Substitutions in an antibody Fv directed at an HTH cro/C1-type domain

The site posed a problem of mixed chemistry: a binder had to cover exposed prolines and a leucine, satisfy an aspartate and several backbone groups, and accommodate the long, positively charged side chains of arginine and lysine. The target was an HTH cro/C1-type domain-containing protein from Actinomycetes, and the binder was an antibody Fv. None of the binders described here was made or assayed; all structures and binding effects were predicted.

Target sequence: MDTTDQYTQEEIPLSPKGIGTWVRKRRQTLSITQQELATSTNVSRQAIARLEKGSPDVRLSTALDAIQALRGQGNGA

Starting design: VH: QVQLVQSGSEVKKPGASVTVSCKASGYTFLDYSIHWVRQAPGQGLEWIGWILIVNGETNYGQKFEDRVSMTRETSISTAYMELRSLRSDDTAVYYCLTNTDESDSLHAYWGQGTLVTVSS VL: DIQMTQSPSTLSASVGDRVTITCRASQTVEDELAWYQQKPGKAPNILIYKASSLANGVPARFSGGGSGTEFTLTISGLQPDDFATYYCQQSYEDPYTFGQGTKVEIK

The predicted pose of the binder on its target:
């Protein structure tokens, strides 16, 4: 799988705020609710809300799972 | 069991710098950030900033931005906070802490605190 | 910055009393509010997170309530072990901020 194209075209700053902004913007573009993203990543809606707000307290795996769920498997380039 | 163990107390003169260490054990250090908080004698708690362990990114309170540096050494699971240009009102107990969100339960783990005394 | 204001600053109560400490935020923090207990010479210990969730190992006599800008910590049936200073803390936005503290004296 070539993930370089999506990362390069849609840079995700690796700060909590950068990740949060990217997650919120991508989710809204895909018309996915916070609850739907939470369900697909097996966390609470509140965890997704904290992630989108840029909380530094979000577990690393939660952030990575949300990013993976939203990448659209390369179709959204 | 999660533990955060801090370095020992320090006595400094105004204008000096101090570095406090915080060694973590009992959890995956890379997964969570470390926060630093201080408490002046007889006073309340004051947040200083955080460091994201996975990449070293920091965010500091505006009051501290030009005097504080937070770093970590992941190979020994240790975070560091340096405060420069010390003043007498920097005398405080400095705490590190982490918030972990494990399976339906949030836990807040604090270090034992490090007293930094700045004698004027 | 979000200011957190606690009341009262000091509270005297007898063993067995029900006491309530109030915390007000200068703007909404939704439910991102924690309560801590601190005894002299020790680090704070979390009691309540997410406004009303009891932290693991905390006695059931502690309860939290409220949302948005107004929050309470209630201790039902005050015990001698509850002599301490209590802090609220918001984690809604940086910088995280604490209330000024409420000292509970058993008398």
């Amino acid at each position: 799988m070539d993930t370089t194209d999506q990362y390069t075209q849609e840079e995700i700053p690796l700060s909590p705020k950068g990740i949060g902004t990217w997650v919120r913007k991508r989710r809204q573009t895909l018309s996915i609710t916070q609850q739907e993203l939470a369900t697909s990543t097996n966390v609470s809606r509140q965890a997704i809300a904290r992630l989108e707000k840029g909380s530094p307290d979000v577990r690393l795996s939660t952030a990575l799972d949300a990013i993976q769920a939203l990448r659209g498997q390369g179709n959204g380039a | 069991q999660v533990q955060l163990v801090q370095s020992g107390s320090e006595v400094k003169k105004p204008g000096a710098s101090v570095t406090v260490s915080c060694k973590a054990s009992g959890y995956t250090f890379l997964d969570y950030s470390i926060h630093w908080v201080r408490q002046a004698p007889g006073q309340g708690l004051e947040w200083i900033g955080w460091i994201l362990i996975v990449n070293g990114e920091t965010n500091y309170g505006q009051k501290f931005e030009d005097r504080v540096s937070m770093t970590r050494e992941t190979s020994i699971s240790t975070a560091y906070m340096e405060l420069r240009s010390l003043r007498s009102d920097d005398t405080a107990v400095y705490y590190c802490l982490t918030n972990t969100d494990e399976s339906d339960s949030l836990h807040a783990y604090w270090g034992q605190g490090t007293l930094v005394t700045v004698s004027s | 910055d979000i200011q957190m204001t606690q009341s009262p600053s000091t509270l005297s109560a007898s063993v067995g009393d029900r006491v309530t400490i109030t915390c007000r935020a200068s703007q909404t923090v939704e439910d991102e509010l924690a309560w801590y207990q601190q005894k002299p010479g020790k680090a704070p210990n979390i009691l309540i997170y997410k406004a009303s969730s009891l932290a693991n190992g905390v006695p059931a006599r502690f309860s939290g309530g409220g949302s948005g800008t107004e929050f309470t910590l209630t201790i039902s049936g005050l015990q001698p072990d509850d002599f301490a200073t209590y802090y609220c803390q918001q984690s809604y936005e940086d910088p995280y901020t604490f209330g000024q503290g409420t000292k509970v004296e058993i008398k």

Binder residues carry the prefix HC (heavy chain) or LC (light chain) and are numbered sequentially along each chain, not by an antibody scheme. Residues without a prefix belong to the target.

In the starting model, the Fv gathered around the target loop running from P56 to R59. CDR-H1 followed this loop to L60 at the start of a helix, CDR-H2 covered the stretch from L14 to P16, and CDR-H3 and the light chain reached the helix bearing R50 and K53. Each variant was compared with the working design, meaning the best design obtained up to that point.

Variant 1. With HC Y32->G, the binder was predicted to hold the target less firmly. The CDR-H1 tyrosine had rested against target R59, offering a broad ring to the arginine. Glycine removed that surface and made the backbone more flexible, and either could have mattered. The variant could not be placed reliably on the target, and the starting design remained the working design.

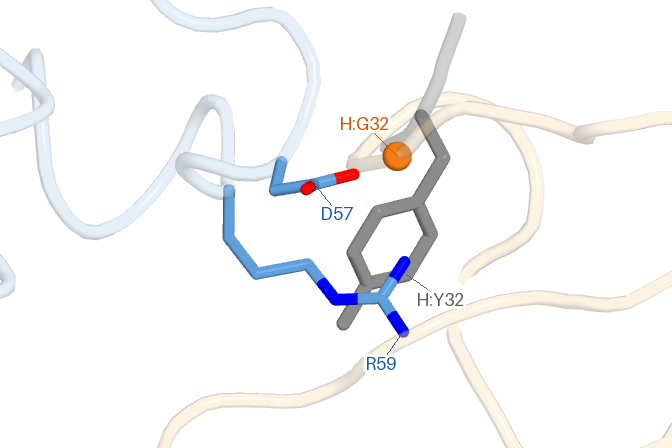
HC Y32->G beside target D57 and R59, with the old side chain in gray, the new residue in orange and the target residues in blue. In every panel, a dashed line is a polar contact in that particular model; the discussion ignores those that don't recur across predictions.

Variant 2. Under HC N99->Y, the modelled interface became neither stronger nor weaker. The CDR-H3 asparagine had both touched and hydrogen-bonded to target D57, whereas tyrosine kept only the packing. New contacts formed between HC H35 and D57, HC L52 and P56, and HC L106 and R50, while HC D31 lost its salt bridge to R59 and HC S33 its hydrogen bond to the P56 backbone. Added packing plausibly offset the lost polar interactions. The substitution was not kept.

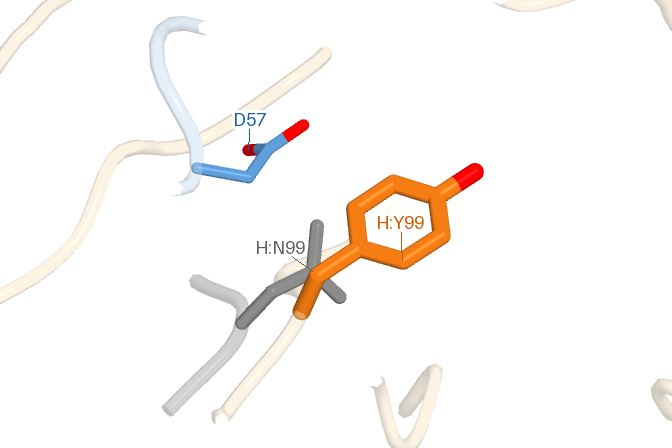
HC N99->Y beside target D57.

Variant 3. If HC Y32->P was made, binding was expected to be much poorer. The aromatic surface against target R59 was again removed, and no dependable bound structure emerged. Proline also restricts the backbone and lacks an amide hydrogen, so distortion of CDR-H1 may explain why it cost more than glycine. Tyrosine was retained.

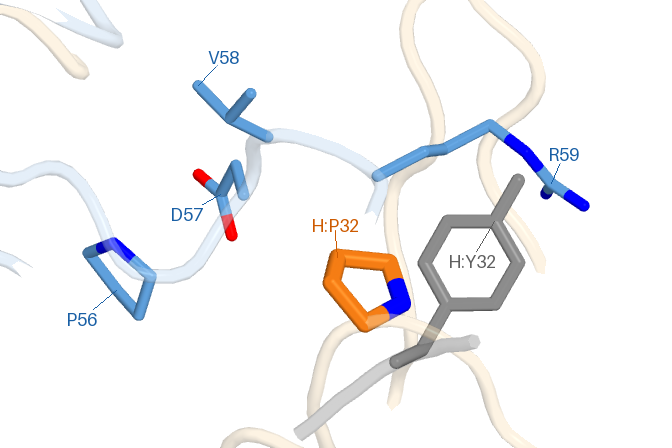
HC Y32->P with target P56, D57, V58 and R59.

Variant 4. As a result of HC D31->N, predicted affinity held. The neutral amide gave up the salt bridge from this CDR-H1 position to target R59, but still lay against the arginine and kept the main-chain hydrogen bond to L60. This suggested that the charge of the aspartate contributed little on balance, as is common for ion pairs that compete with water. The working design was unchanged.

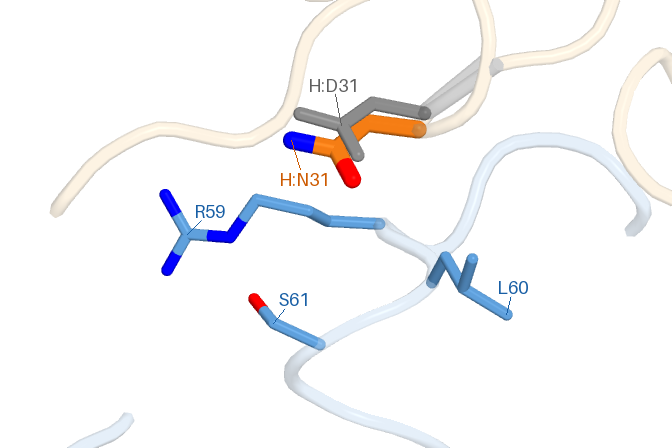
HC D31->N with target R59, L60 and S61.

Variant 5. For HC E57->K, the computed binding verdict was unfavorable. The CDR-H2 glutamate had contacted target S15 and hydrogen-bonded to its backbone. Lysine reverses the charge, and its side chain cannot accept a hydrogen bond, which offered a likely reason, although the bound arrangement was too uncertain to confirm it. Glutamate was retained.

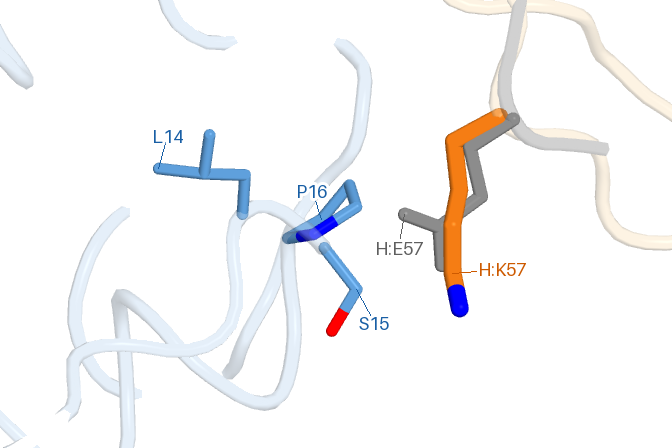
HC E57->K near target L14, S15 and P16, with the variant superimposed on the pose of the earlier design.

Variant 6. With HC Y32->R, the binder held the target less firmly in the prediction. In place of a ring against target R59, it presented a second positive charge close by. HC D31 gained hydrogen bonds to S61 and to the backbone of L60 and S61, but HC N99 lost its bond to D57. Repulsion and that loss presumably outweighed the gains, and the variant was set aside.

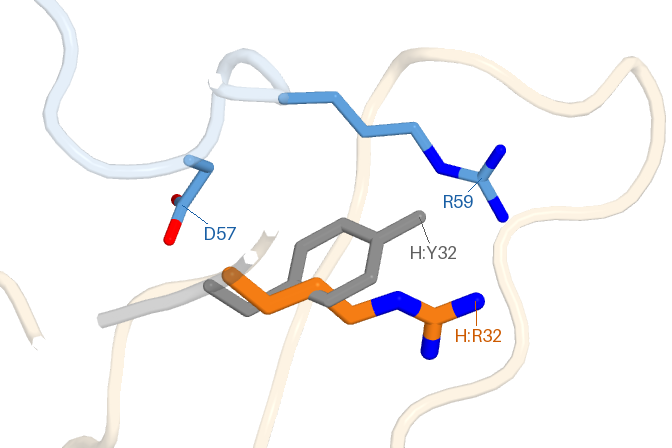
HC Y32->R with target D57 and R59.

Variant 7. Under HC H35->Q/LC E32->D, the interface was predicted to become weaker. The CDR-H1 histidine had hydrogen-bonded to target D57, and the CDR-L1 glutamate had lain against R50 in a salt bridge. Both replacements preserved polarity but altered shape or reach, on which such bonds depend. The new contacts could not be established, nor could the loss be assigned to either substitution. Neither was kept.

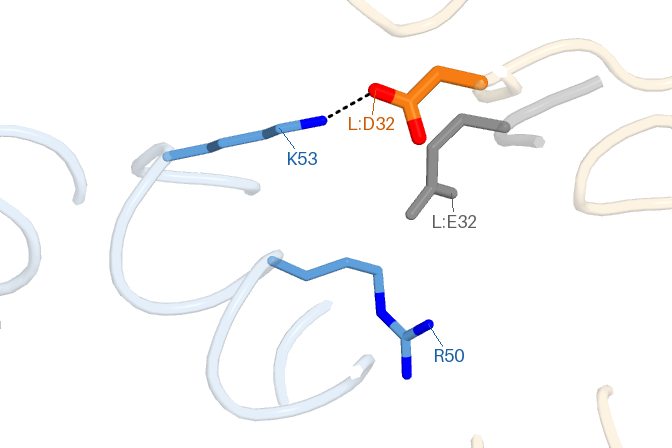
LC E32->D with target R50 and K53.

Variant 8. If HC W50->L/LC Y96->N was introduced, far poorer binding was expected. The CDR-H2 tryptophan had covered target P16 and P56, while the CDR-L3 tyrosine had touched P56 and hydrogen-bonded to D57. Aromatic faces pair well with proline rings, and the smaller residues probably left this patch poorly enclosed. The model gave no trustworthy placement, and the two effects could not be separated. Both aromatic residues were retained.

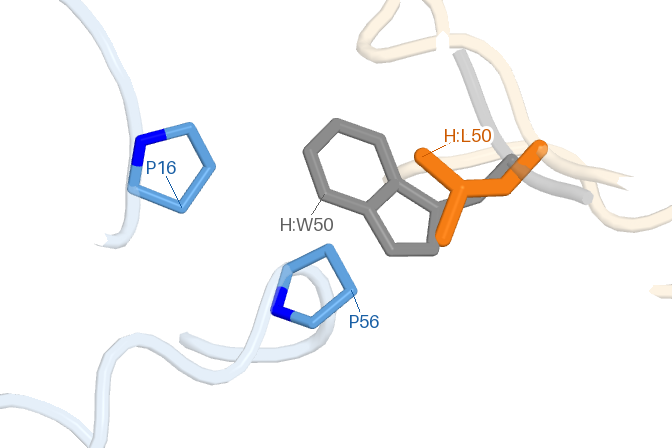
HC W50->L with target P16 and P56.

Variant 9. As a result of HC S33->Y, predicted affinity decreased sharply. The CDR-H1 serine had sat directly against target P56 and hydrogen-bonded to its backbone. Tyrosine carries its hydroxyl at the far end of a bulky ring, so it probably could neither reproduce that bond nor fit the space. No reliable complex was available to check this inference, and serine stayed.

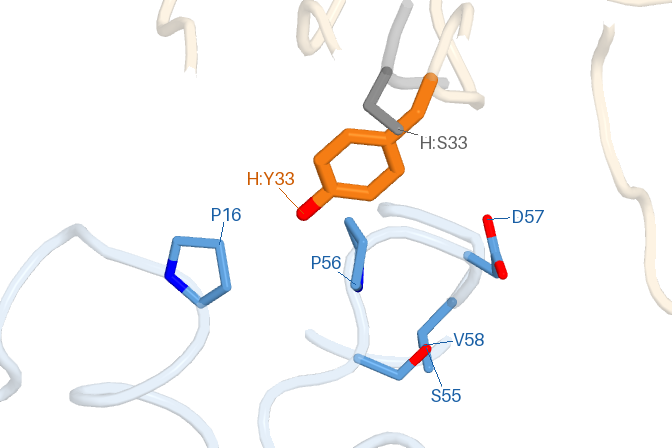
HC S33->Y with target P16 and S55 through V58.

Variant 10. For HC L52->R, the modelled binding verdict was unfavorable. The CDR-H2 leucine had made a nonpolar contact with target P16. Where the arginine would lie remained unresolved, but a charged group in this hydrophobic patch would probably shed water with little compensation. The starting design remained the working design.

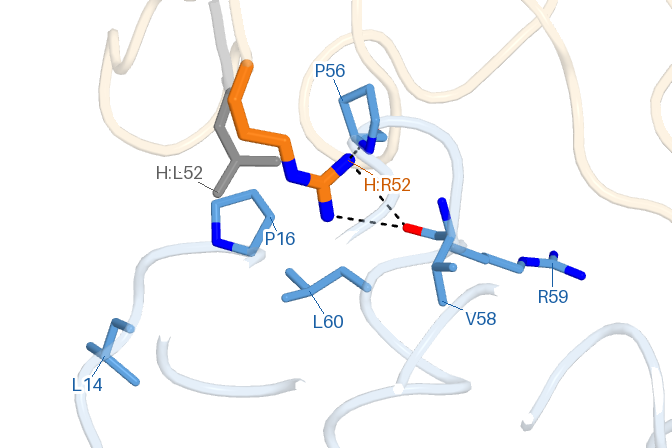
HC L52->R with target L14, P16, P56, V58, R59 and L60.

Variant 11. With HC D31->E, the binder was predicted to hold the target more firmly. Glutamate preserved the contact with target R59 and the main-chain bond to L60, and added hydrogen bonds to S61 and to the backbone of both L60 and S61. The extra methylene apparently brought the carboxylate to the start of the helix, where free amide groups welcome an acceptor. The R59 salt bridge was absent from this model, consistent with its dispensability in the asparagine variant. This variant became the working design.

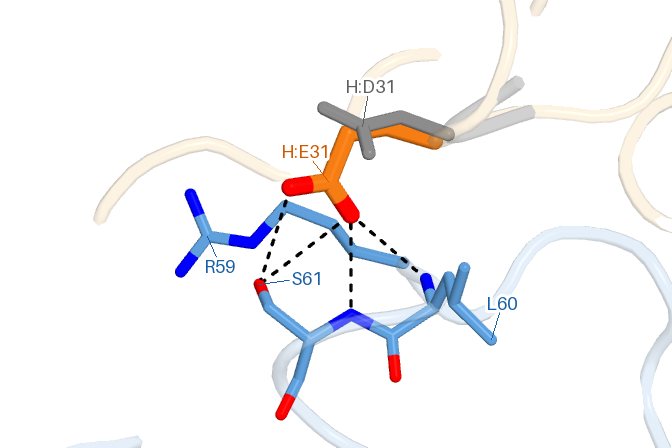
HC D31->E with target R59, L60 and S61.

Variant 12. Under HC D101->Y, the computed interface became stronger. Although this CDR-H3 aspartate had paired with target R50 in the starting model, it only grazed A47, R50 and R59 in the working design. Tyrosine settled against R50, and HC D104 formed a new salt bridge to the same arginine. The gain may have come from giving R50 both a flat surface and a countercharge. The substitution was carried forward with HC D31->E.

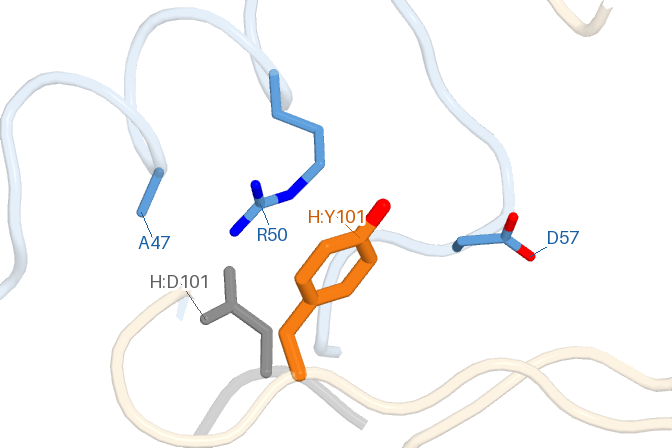
HC D101->Y with target A47, R50 and D57.

Variant 13. If HC Y32->D was made, binding was predicted to be much poorer, even though aspartate formed a salt bridge with target R59. The surroundings also shifted: HC E31 leaned on L60 but lost a hydrogen bond to its backbone, HC T100 met R59, and HC Y101 gained a main-chain bond to D57. Target K53 lost both its salt bridge with LC E32 and its proximity to the like-charged LC K50. These exchanges did not readily explain so large a loss. Together with glycine, proline and arginine, however, aspartate pointed to a need for the tyrosine ring, which was retained.

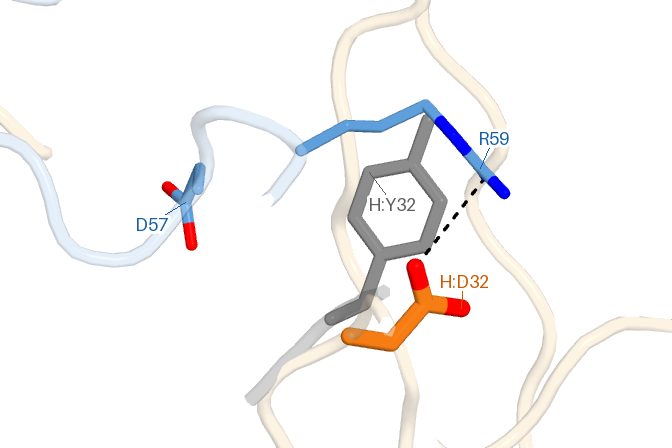
HC Y32->D with target D57 and R59.

Variant 14. As a result of HC N99->S, computed affinity decreased steeply. The shorter serine scarcely reached target D57, giving up the hydrogen bond and close packing of asparagine. Separation of LC K50 from target K53 did not compensate. Since tyrosine had been tolerated without the hydrogen bond, the loss of packing seemed the likelier cause. The substitution was discarded.

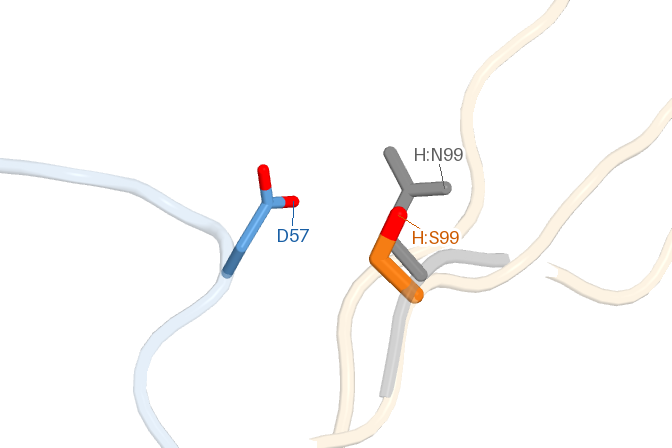
HC N99->S beside target D57.

Variant 15. For HC N99->D, the predicted binding verdict was strongly unfavorable. Aspartate nearly matches asparagine in shape, but here it would have replaced a hydrogen-bond donor with a negative charge next to target D57. Repulsion was a reasonable inference, though the model did not settle on a credible complex. The position appeared to need an uncharged side chain large enough to meet D57, and asparagine stayed.

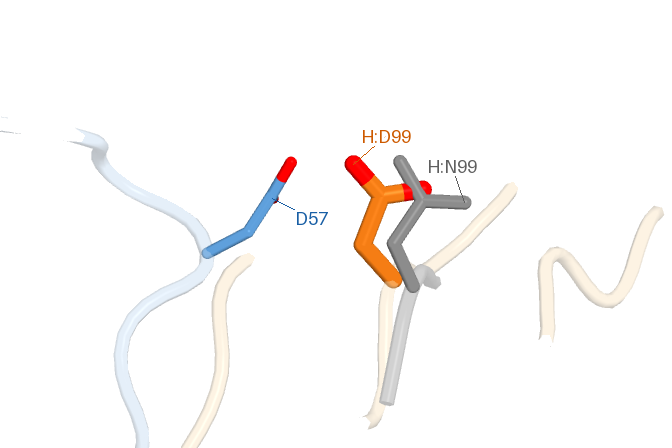
HC N99->D beside target D57, with the variant superimposed on the pose of the earlier design.

Variant 16. With HC T100->I/HC A108->S, the modelled binder held the target more firmly. Neither CDR-H3 position made a persistent contact with the target before or after, so the contacts did not explain the gain. An effect on the shape of the loop carrying HC N99 and HC Y101 was possible, but neither substitution could be credited alone. Both entered the working design.

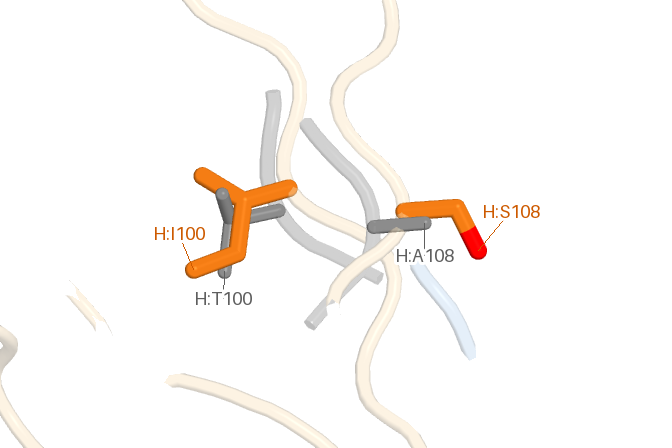
HC T100->I/HC A108->S, with no target residue near enough to be drawn.

Variant 17. Under HC L52->F, the interface was predicted to become stronger. Phenylalanine kept the contact that leucine had made with target P16 and extended to I19 in the same helix. A larger nonpolar side chain probably covered this hydrophobic patch more completely, a reading that also fitted the loss seen with arginine. The substitution was carried forward.

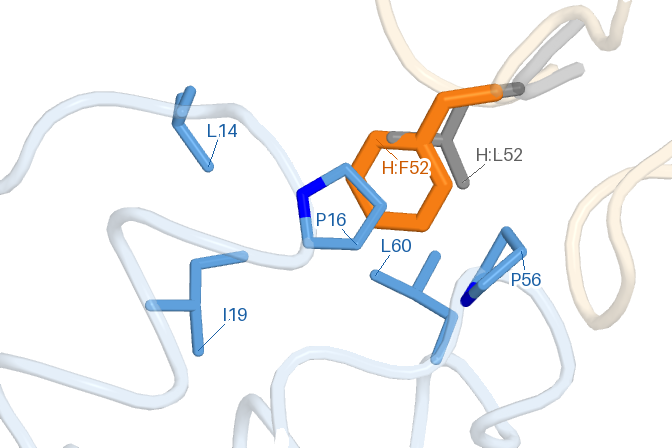
HC L52->F with target L14, P16, I19, P56 and L60.

Variant 18. If LC E30->D was made, binding was expected to be comparable. The CDR-L1 glutamate had formed a salt bridge with target K53, whereas the shorter aspartate made no lasting contact. The neighboring LC D31 and LC E32 also paired with K53 in the working design, which may have made this bridge redundant. The substitution was not adopted.

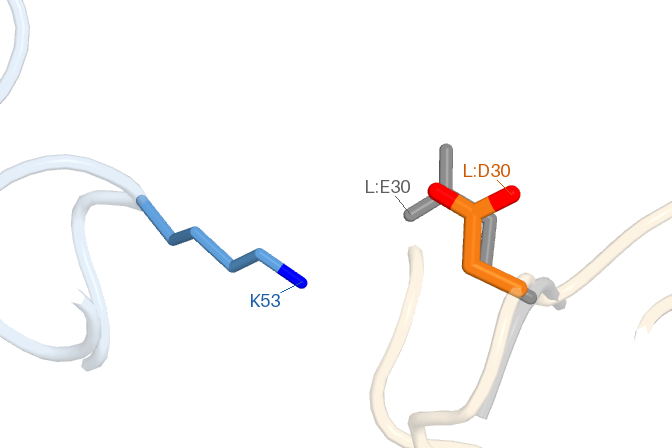
LC E30->D beside target K53.

The best design overall was variant 17, which carried HC D31->E/HC L52->F/HC T100->I/HC D101->Y/HC A108->S and an unchanged light chain. It was predicted to bind far better than the starting design, and its interface was modelled with confidence.

Final design: VH: QVQLVQSGSEVKKPGASVTVSCKASGYTFLEYSIHWVRQAPGQGLEWIGWIFIVNGETNYGQKFEDRVSMTRETSISTAYMELRSLRSDDTAVYYCLTNIYESDSLHSYWGQGTLVTVSS VL: DIQMTQSPSTLSASVGDRVTITCRASQTVEDELAWYQQKPGKAPNILIYKASSLANGVPARFSGGGSGTEFTLTISGLQPDDFATYYCQQSYEDPYTFGQGTKVEIK

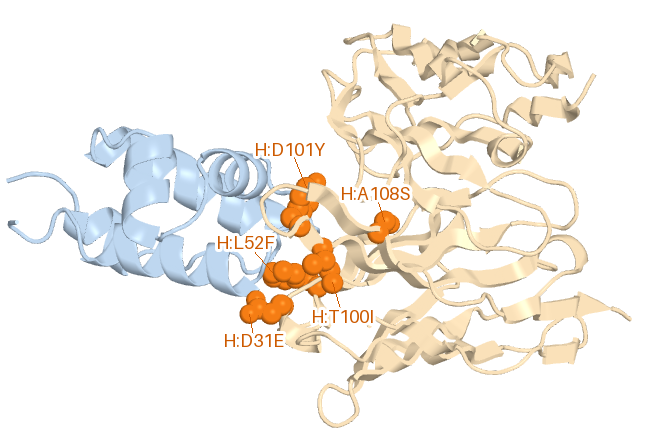
The whole final complex, with the target in pale blue, the binder in pale orange and the side chains that differ from the start as orange spheres.

Taken together, the predictions favored a binder that laid aromatic surfaces against the prolines and arginines of this target. HC Y32 met R59, HC Y101 met R50 with HC D104 supplying the countercharge, and HC F52 covered P16 and I19. HC W50 and LC Y96, examined only as a pair, enclosed P56. Among polar groups, the predictions favored a close match of size and reach: a small serine at HC 33 against the P56 backbone, a glutamate at HC 31 long enough to bond with L60 and S61, and a glutamate at HC 57 beside S15. Target D57 was suited by asparagine or tyrosine at HC 99, with HC H35 as a further partner. Acidic CDR-L1 residues surrounded K53, although the bridge from LC E30 appeared dispensable, and HC I100 with HC S108 helped jointly without steady target contact.

The predictions disfavored replacing the ring at HC 32, even with a charge complementary to R59, and shrinking both aromatic residues around P56. They also argued against bulk at HC 33, a short or acidic side chain at HC 99, and positive charge at HC 52 or HC 57.